# Side-chain changes in a nanobody against a DUF6922 domain

The target was a DUF6922 domain-containing protein from the Microgenomates group.

Target sequence: MIPKRLQGVLWSKRVSKLDKKRDAAYIVHQVLAHGGWQDLGWLIRTYGLGRIKRVFLDNPFRGYRPEKLNFAARILLGLKGFDEGKYGQTQLGRSR

Starting nanobody, numbered sequentially along the chain: EVQLVESGGGLVQAGGSLRLSCVASGIDVELSFVAWYRQPPGNERDWVATIYRGSTYYADSVKGRFTVSRDNAKNTLYLQMNSLEPEDTATYYCWDLITDIWGQGTLVTVSS

Computed backbone of the complex, before any changes:
Amino acid sequence: MIPKRLQGVLWSKRVSKLDKKRDAAYIVHQVLAHGGWQDLGWLIRTYGLGRIKRVFLDNPFRGYRPEKLNFAARILLGLKGFDEGKYGQTQLGRSR
Amino acid sequence: EVQLVESGGGLVQAGGSLRLSCVASGIDVELSFVAWYRQPPGNERDWVATIYRGSTYYADSVKGRFTVSRDNAKNTLYLQMNSLEPEDTATYYCWDLITDIWGQGTLVTVSS
């Protein structure tokens, strides 16, 4: 069961309608990009670091701020090289 | 069985320092995310600091005053608290992210 406290992180769908297996890519990326420490704890306990790494690499996602991407990819998942351009946020309508 | 035991709390005057300890058993603090939280009287638990491998993270309210560290040989997490303020009064807990286990807490009271 996905904790209701994650609704603020998993904003695209009601948590009662999400499935941990079917929606794994969405859940993993949203928690890595936007979650707090307790949300991260739930993610790791639910999937394990191995599954999180596979999902992260197999399903690129353009939703990460640089510091979150560095934490998720390099610090948490131990990646030394990956295509960072597939993960960074697109600049939104502002200069610079 | 995972167990976290905090110690080092007490009464201290504003501007003072304390070092809290969290002794872990059943996990390796070197391989886990271990964090300090605090619960001020009548309030919710607030995140204070997290350590994972070589990285440390701090809440804005404690940056520059608090330092989290660990001693892997003793399987112990530390929180060095300097320049304490009355607003730092709280029960301090350590928490293991992997197992979701909390310690019993240690009370810190900062008097003006």

All structures and binding outcomes described here were computed, and none was measured.

## 1. I98P

Ile98, in the binder's CDR3, rested against the target's Ile44. The I98P mutant was predicted to perform far worse than the parent sequence, here the starting design. No reliable bound arrangement emerged. Proline restricts the backbone and lacks an amide hydrogen, so it may have distorted the loop as well as removing isoleucine's reach.

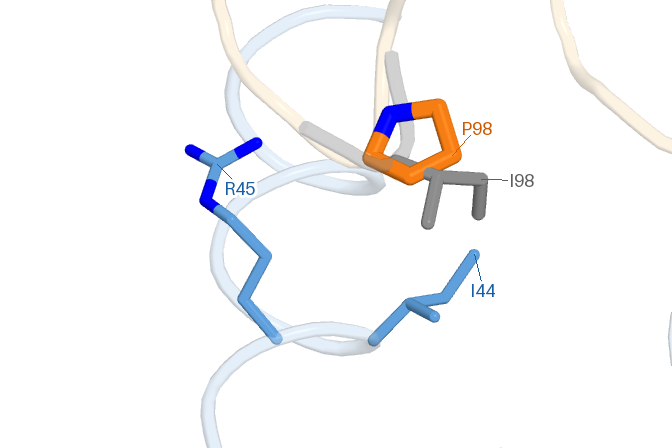
The I98P change near target Ile44 and Arg45, with the old side chain gray, the new one orange and target residues blue. The close-ups each come from a single predicted structure, whose polar contacts are dashed; the text counts only contacts that most of the models share.

## 2. Y57K

Tyr57 of the binder's CDR2 lay against the target's Trp37 and Phe71. Y57K was expected to weaken binding greatly. Lysine still reached both rings, and binder Tyr52 and Leu97 gained contacts with target Leu76 and Ile44, respectively. A flexible, charged chain was probably a poor substitute for a flat ring beside these aromatic residues.

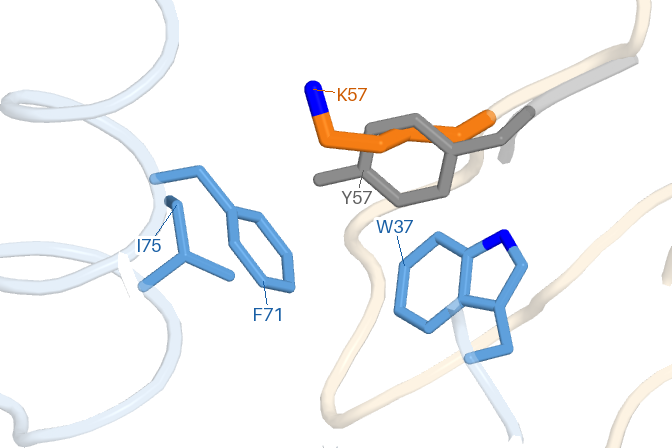
Y57K beside target Trp37, Phe71 and Ile75.

## 3. T50S

The binder's Thr50, also in CDR2, sat against the target's Trp37. T50S left the nanobody a much weaker binder in the prediction. Serine only grazed Trp37, while binder Phe33 lost target Leu40 and Leu76, and binder Leu97 lost Trp37. Threonine's methyl group apparently helped seat the tryptophan and support the surrounding packing.

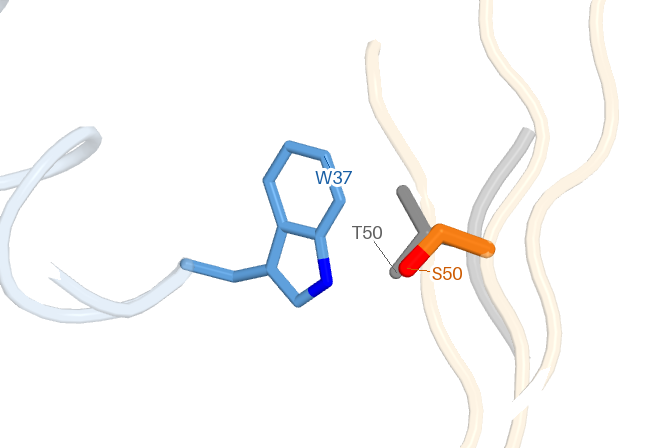
T50S beside target Trp37.

## 4. F33L

Phe33 of the binder's CDR1 touched the target's Trp37, Leu40, Phe71 and Leu76. With F33L present, the modelled hold on the target loosened. Leucine merely brushed Trp37, Leu40 and Ile44, and binder Trp95 and Leu97 lost their contacts with Trp37 and Leu40, respectively. Though hydrophobic, leucine seemed too small to fill the ring's place.

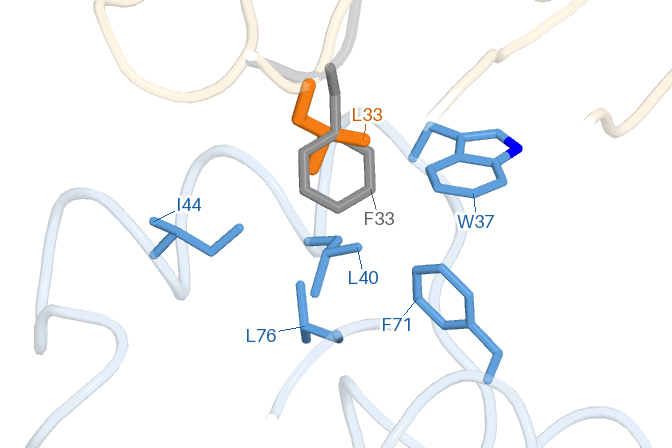
F33L among target Trp37, Leu40, Ile44, Phe71 and Leu76.

## 5. R53Y and I98E

The binder's Arg53, in CDR2, skimmed the target's Ile75, while its Ile98 lay on target Ile44. Together, R53Y and I98E sharply reduced predicted affinity. The mutant could not be placed on the target with confidence. A carboxylate beside the nonpolar Ile44 was a plausible cause, but the two changes were not tested separately.

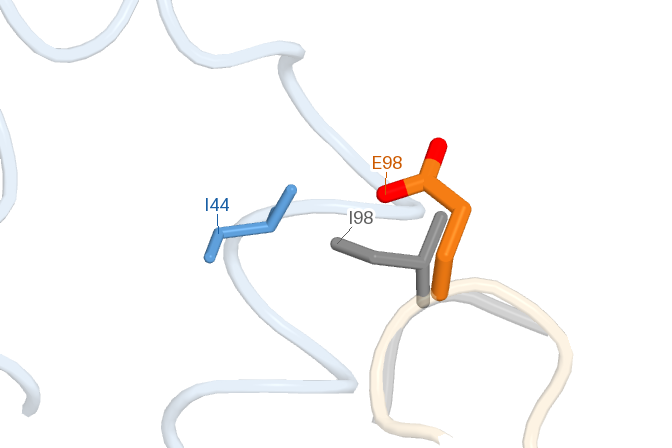
I98E beside target Ile44.

## 6. S55Y

Ser55 in the binder's CDR2 made only glancing contact with the target's Ile75. The S55Y mutant was predicted to perform better than the parent sequence. Tyrosine settled against Ile75, and the binder's framework residue Tyr37 gained contact with target Gln38. The ring probably covered hydrophobic surface that serine was too short to bury. S55Y was carried forward.

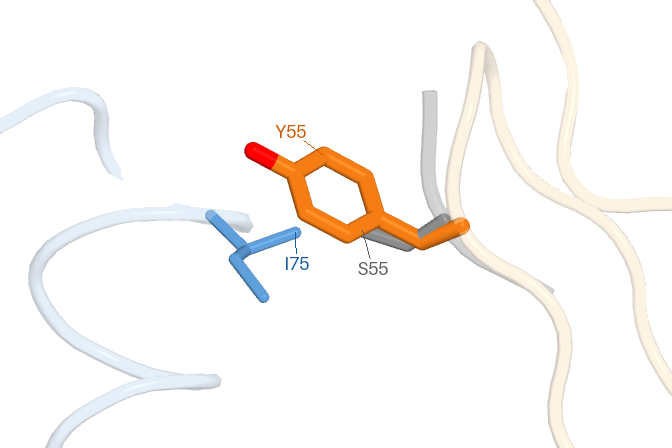
S55Y beside target Ile75.

## 7. F33Y

In the new parent sequence, binder Phe33 contacted the target's Trp37, Phe71 and Leu76. F33Y was expected to weaken binding. Tyrosine kept the same partners, so the contacts did not explain the decline. Its hydroxyl may have been costly to bury among nonpolar side chains.

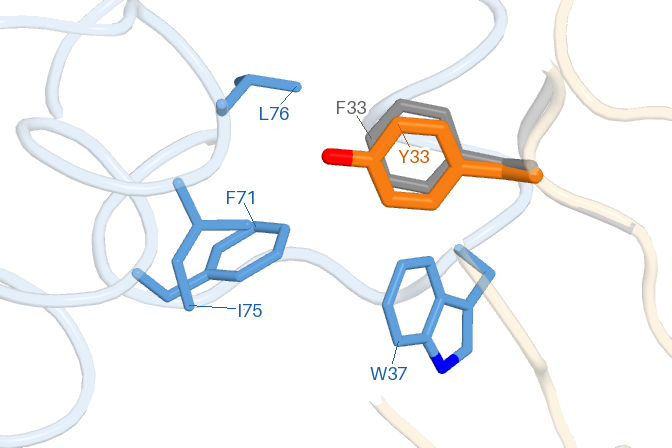
F33Y among target Trp37, Phe71, Ile75 and Leu76.

## 8. Y52S

Tyr52 of the binder's CDR2 leaned on the target's Ile75. Y52S made the nanobody a far weaker binder in the model. Serine kept no lasting contact, and a hydrogen bond from binder Thr50 to target Trp37 disappeared. Binder Arg53 gained a hydrogen bond to the Ile75 backbone, but this apparently could not replace the ring's packing.

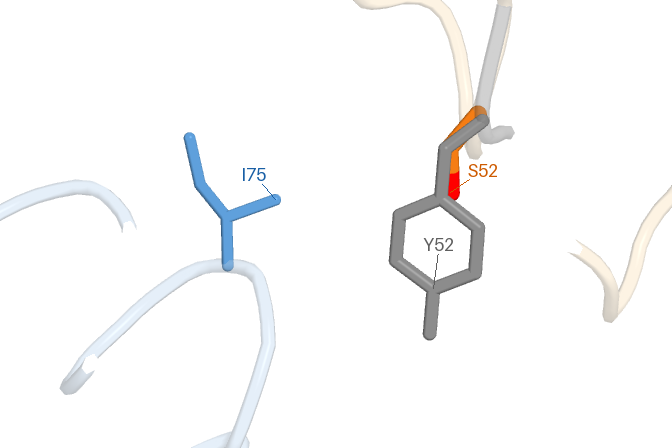
Y52S beside target Ile75.

## 9. V29A and I98L

The binder's Val29, in CDR1, had no persistent target contact, and its Ile98 lay against target Ile44. With V29A and I98L present, the predicted hold on the target tightened. Ala29 likewise stayed clear, Leu98 kept the Ile44 contact, and binder Phe33 lost target Leu76. Leucine's different branching might have fitted better, or alanine might have eased CDR1, but neither change could be credited alone. Both entered the parent sequence.

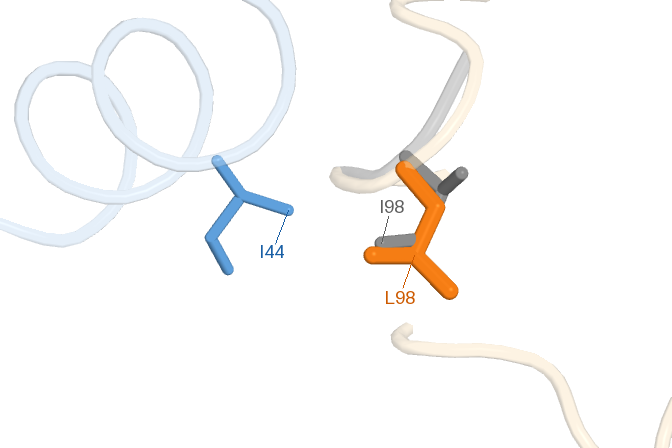
I98L beside target Ile44.

## 10. V34N

Val34 of the binder's CDR1 did not consistently touch the target. The V34N substitution enhanced computed affinity. Asparagine made no steady contact either, but the neighboring Phe33 gained one with target Ile44. The effect was probably indirect, perhaps a shift in how the ring was presented. V34N was retained in the parent sequence.

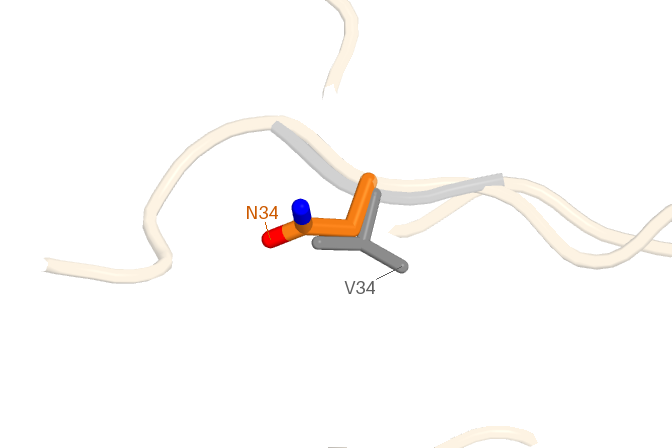
V34N, with no target residue close enough to be drawn.

## 11. Y52W and D100Y

Binder Tyr52 now touched the target's Ile75 and Leu76, while Asp100 in CDR3 lay against target Arg45 and formed a salt bridge with it. The mutant carrying Y52W and D100Y was predicted to perform far worse than the parent sequence.

Trp52 kept both contacts and added a hydrogen bond to the Ile75 backbone. Tyr100 rested on target Trp42 and Arg45, but the salt bridge was gone, as was the backbone hydrogen bond from binder Leu97 to Arg45. The lost polar interactions were the likelier cause, although Y52W was not isolated.

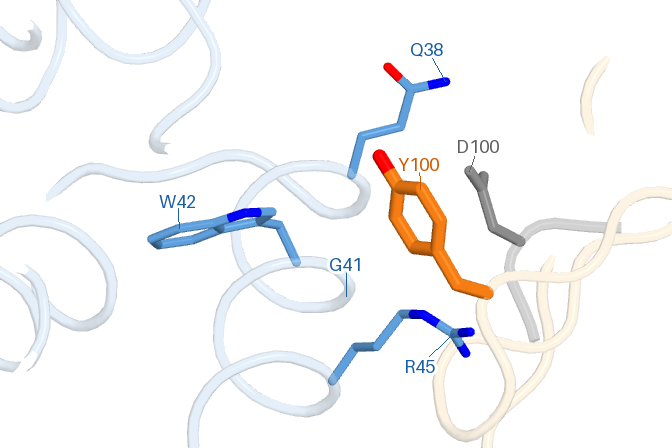
D100Y near target Gln38, Gly41, Trp42 and Arg45.

## 12. F33Y and L97F

Binder Phe33 contacted the target's Trp37, Leu40 and Ile44. Leu97, in CDR3, lay on target Trp37 and Gly41, with its backbone hydrogen-bonded to Arg45. F33Y and L97F together were expected to weaken binding severely, and no dependable pose was found. F33Y had already been unfavorable alone in an earlier parent sequence. Phe97 may also have crowded the helix at Gly41, where the missing side chain allows close approach.

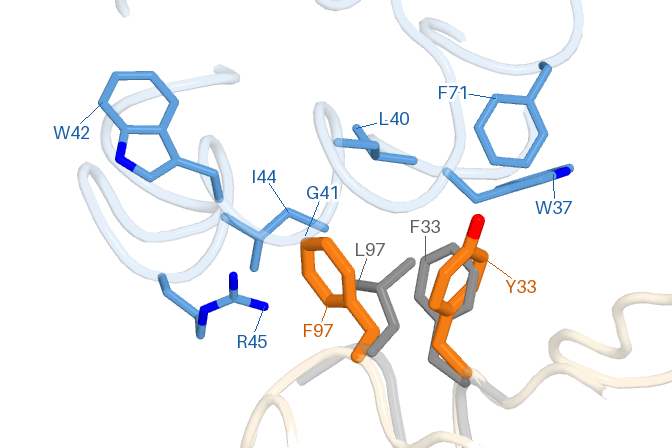
L97F and F33Y laid onto the parent sequence's pose, near target Trp37, Leu40, Gly41, Ile44 and Phe71.

## 13. L97T and D100F

The binder's Leu97 and Asp100 both engaged the target's Arg45, and Leu97 also covered Trp37 and Gly41. L97T with D100F left a much weaker predicted binder. Its position on the target remained uncertain. Threonine offered less hydrophobic surface and phenylalanine could form no salt bridge, so either or both might have been responsible.

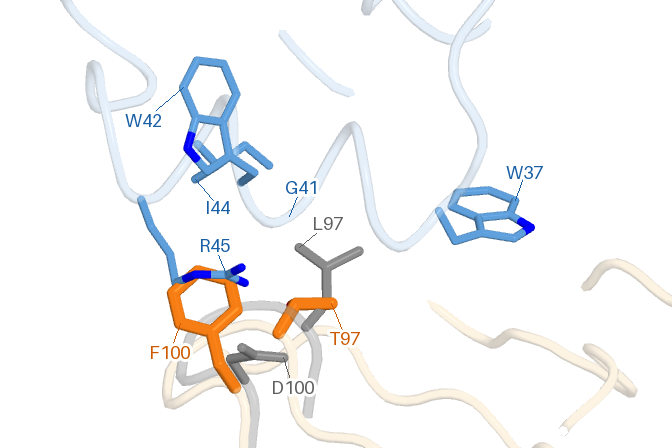
L97T and D100F laid onto the parent sequence's pose, near target Trp37, Gly41, Trp42, Ile44 and Arg45.

## 14. F33L

This change was tried again, now that binder Phe33 sat against the target's Trp37, Leu40 and Ile44. With F33L present, the modelled grip loosened. Leucine had no stable target contact. Binder Tyr52 reached target Trp37, and binder Arg53 formed hydrogen bonds to the backbone of target Ile75 and Leu76. The interface appeared to shift toward CDR2 without making up for the missing ring.

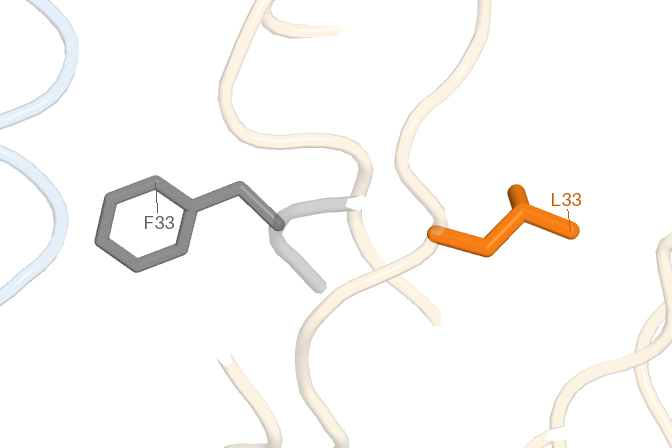
F33L with the parent binder laid onto the mutant's pose, and no target residue close enough to be drawn.

## 15. L98Q

Leu98 of the binder pressed against the target's Ile44. The L98Q substitution greatly reduced predicted affinity. Glutamine gave up Ile44 and only brushed target Arg45. Since it is comparable to leucine in size, its polar amide was the probable mismatch with this nonpolar surface.

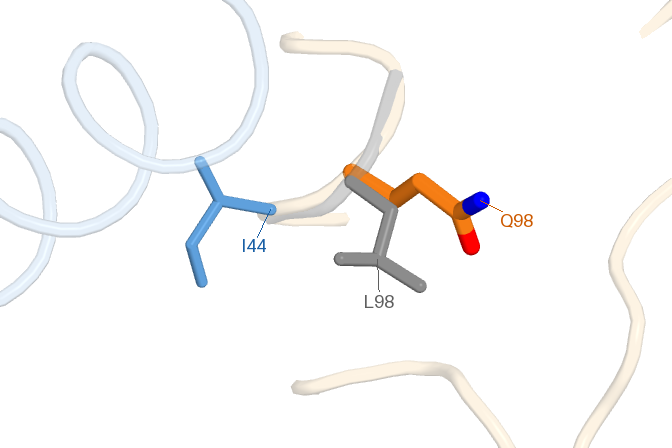
L98Q beside target Ile44.

## 16. D100Q

Binder Asp100 formed the salt bridge to the target's Arg45. The D100Q mutant was predicted to fare far worse than the parent sequence. Glutamine made only faint contacts with target Arg5, Gln38, Gly41, Trp42 and Arg45. Binder Leu97 lost its backbone hydrogen bond to Arg45, and binder Phe33 lost target Ile44.

This single change supported what the tyrosine and phenylalanine mutants had suggested. The carboxylate probably both paired with the arginine and held it in place for the binder's backbone.

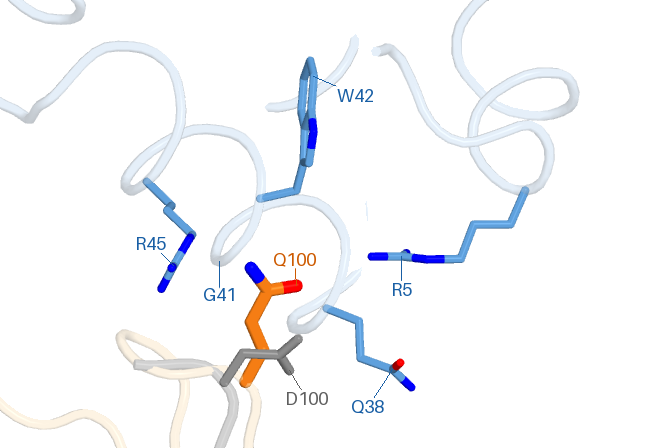
D100Q near target Arg5, Gln38, Gly41, Trp42 and Arg45.

## 17. E30R and Y57F

The binder's Glu30, in CDR1, had no regular target contact, while its Tyr57 lay against target Trp37 and Phe71. E30R and Y57F together were expected to leave binding about as it was. Arg30 stayed off the interface, Phe57 kept both aromatic partners, and binder Phe33 regained target Leu76. Taken with Y57K, this suggested that the ring mattered more than its hydroxyl, though the paired changes could have offset each other. Neither was carried forward.

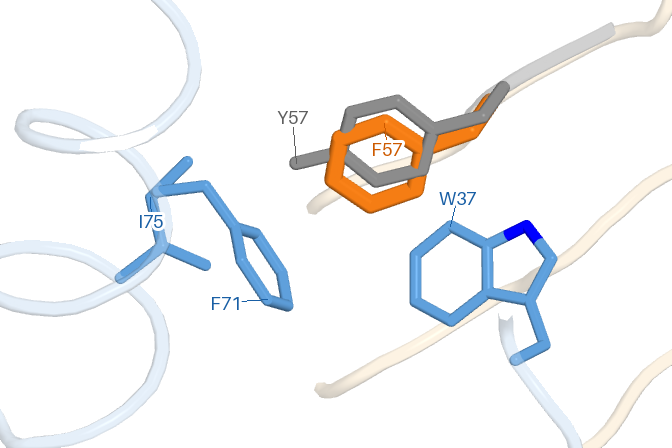
Y57F beside target Trp37, Phe71 and Ile75.

## 18. L98A

In the parent sequence, binder Leu98 still covered the target's Ile44. L98A left the nanobody a far weaker binder by prediction. Alanine only grazed target Arg45. Binder Leu97 traded target Trp37 for Ile44, binder Phe33 traded Leu40 for Leu76, and binder Tyr52 gained a hydrogen bond to the Leu76 backbone. A nonpolar side chain apparently also needed enough length to reach Ile44, and the rearrangement did not compensate.

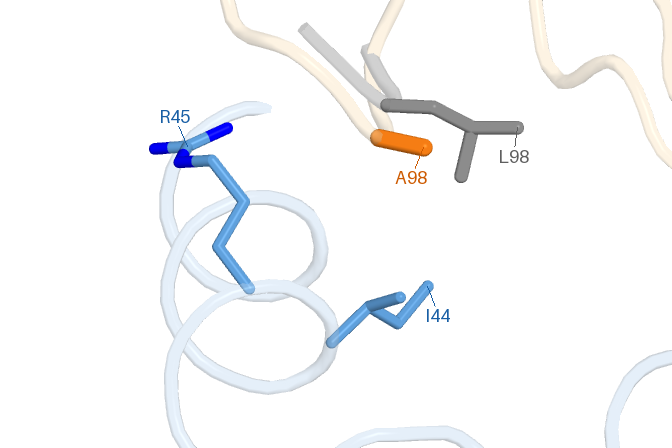
L98A beside target Ile44 and Arg45.

## What the predictions favored

The best design was mutant 10, which carried V29A, V34N, S55Y and I98L. It was predicted to bind far better than the starting nanobody, and its interface was modelled with confidence.

Final sequence: EVQLVESGGGLVQAGGSLRLSCVASGIDAELSFNAWYRQPPGNERDWVATIYRGYTYYADSVKGRFTVSRDNAKNTLYLQMNSLEPEDTATYYCWDLLTDIWGQGTLVTVSS

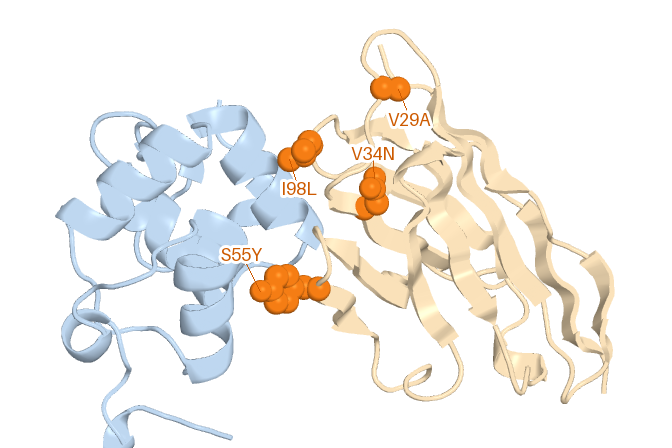
The final complex, with the target pale blue, the binder pale orange and side chains that differ from the start shown as orange spheres.

The predictions favored close, largely hydrophobic packing on the target's helices, centered on Trp37. The binder surrounded that residue with Phe33, Trp47, Thr50, Tyr57, Trp95 and Leu97. Phenylalanine was preferred to leucine or tyrosine at position 33, threonine to serine at 50, and an aromatic ring to lysine at 57. Trp47 and Trp95 were never varied, and Leu97 was replaced only alongside other changes, both times unfavorably.

Around that core, the models favored tyrosines at binder positions 52 and 55 over target Ile75, and a sizable aliphatic side chain, leucine or isoleucine, at 98 against target Ile44. Target Arg45 was best met by binder Asp100, together with a hydrogen bond to the backbone of Leu97. Asn34 appeared to help without touching the target.

The changes to avoid, by these predictions, were shrinking the packing residues, placing polar or charged groups against the nonpolar surfaces, putting proline at binder position 98, and removing the negative charge that faced the target's Arg45.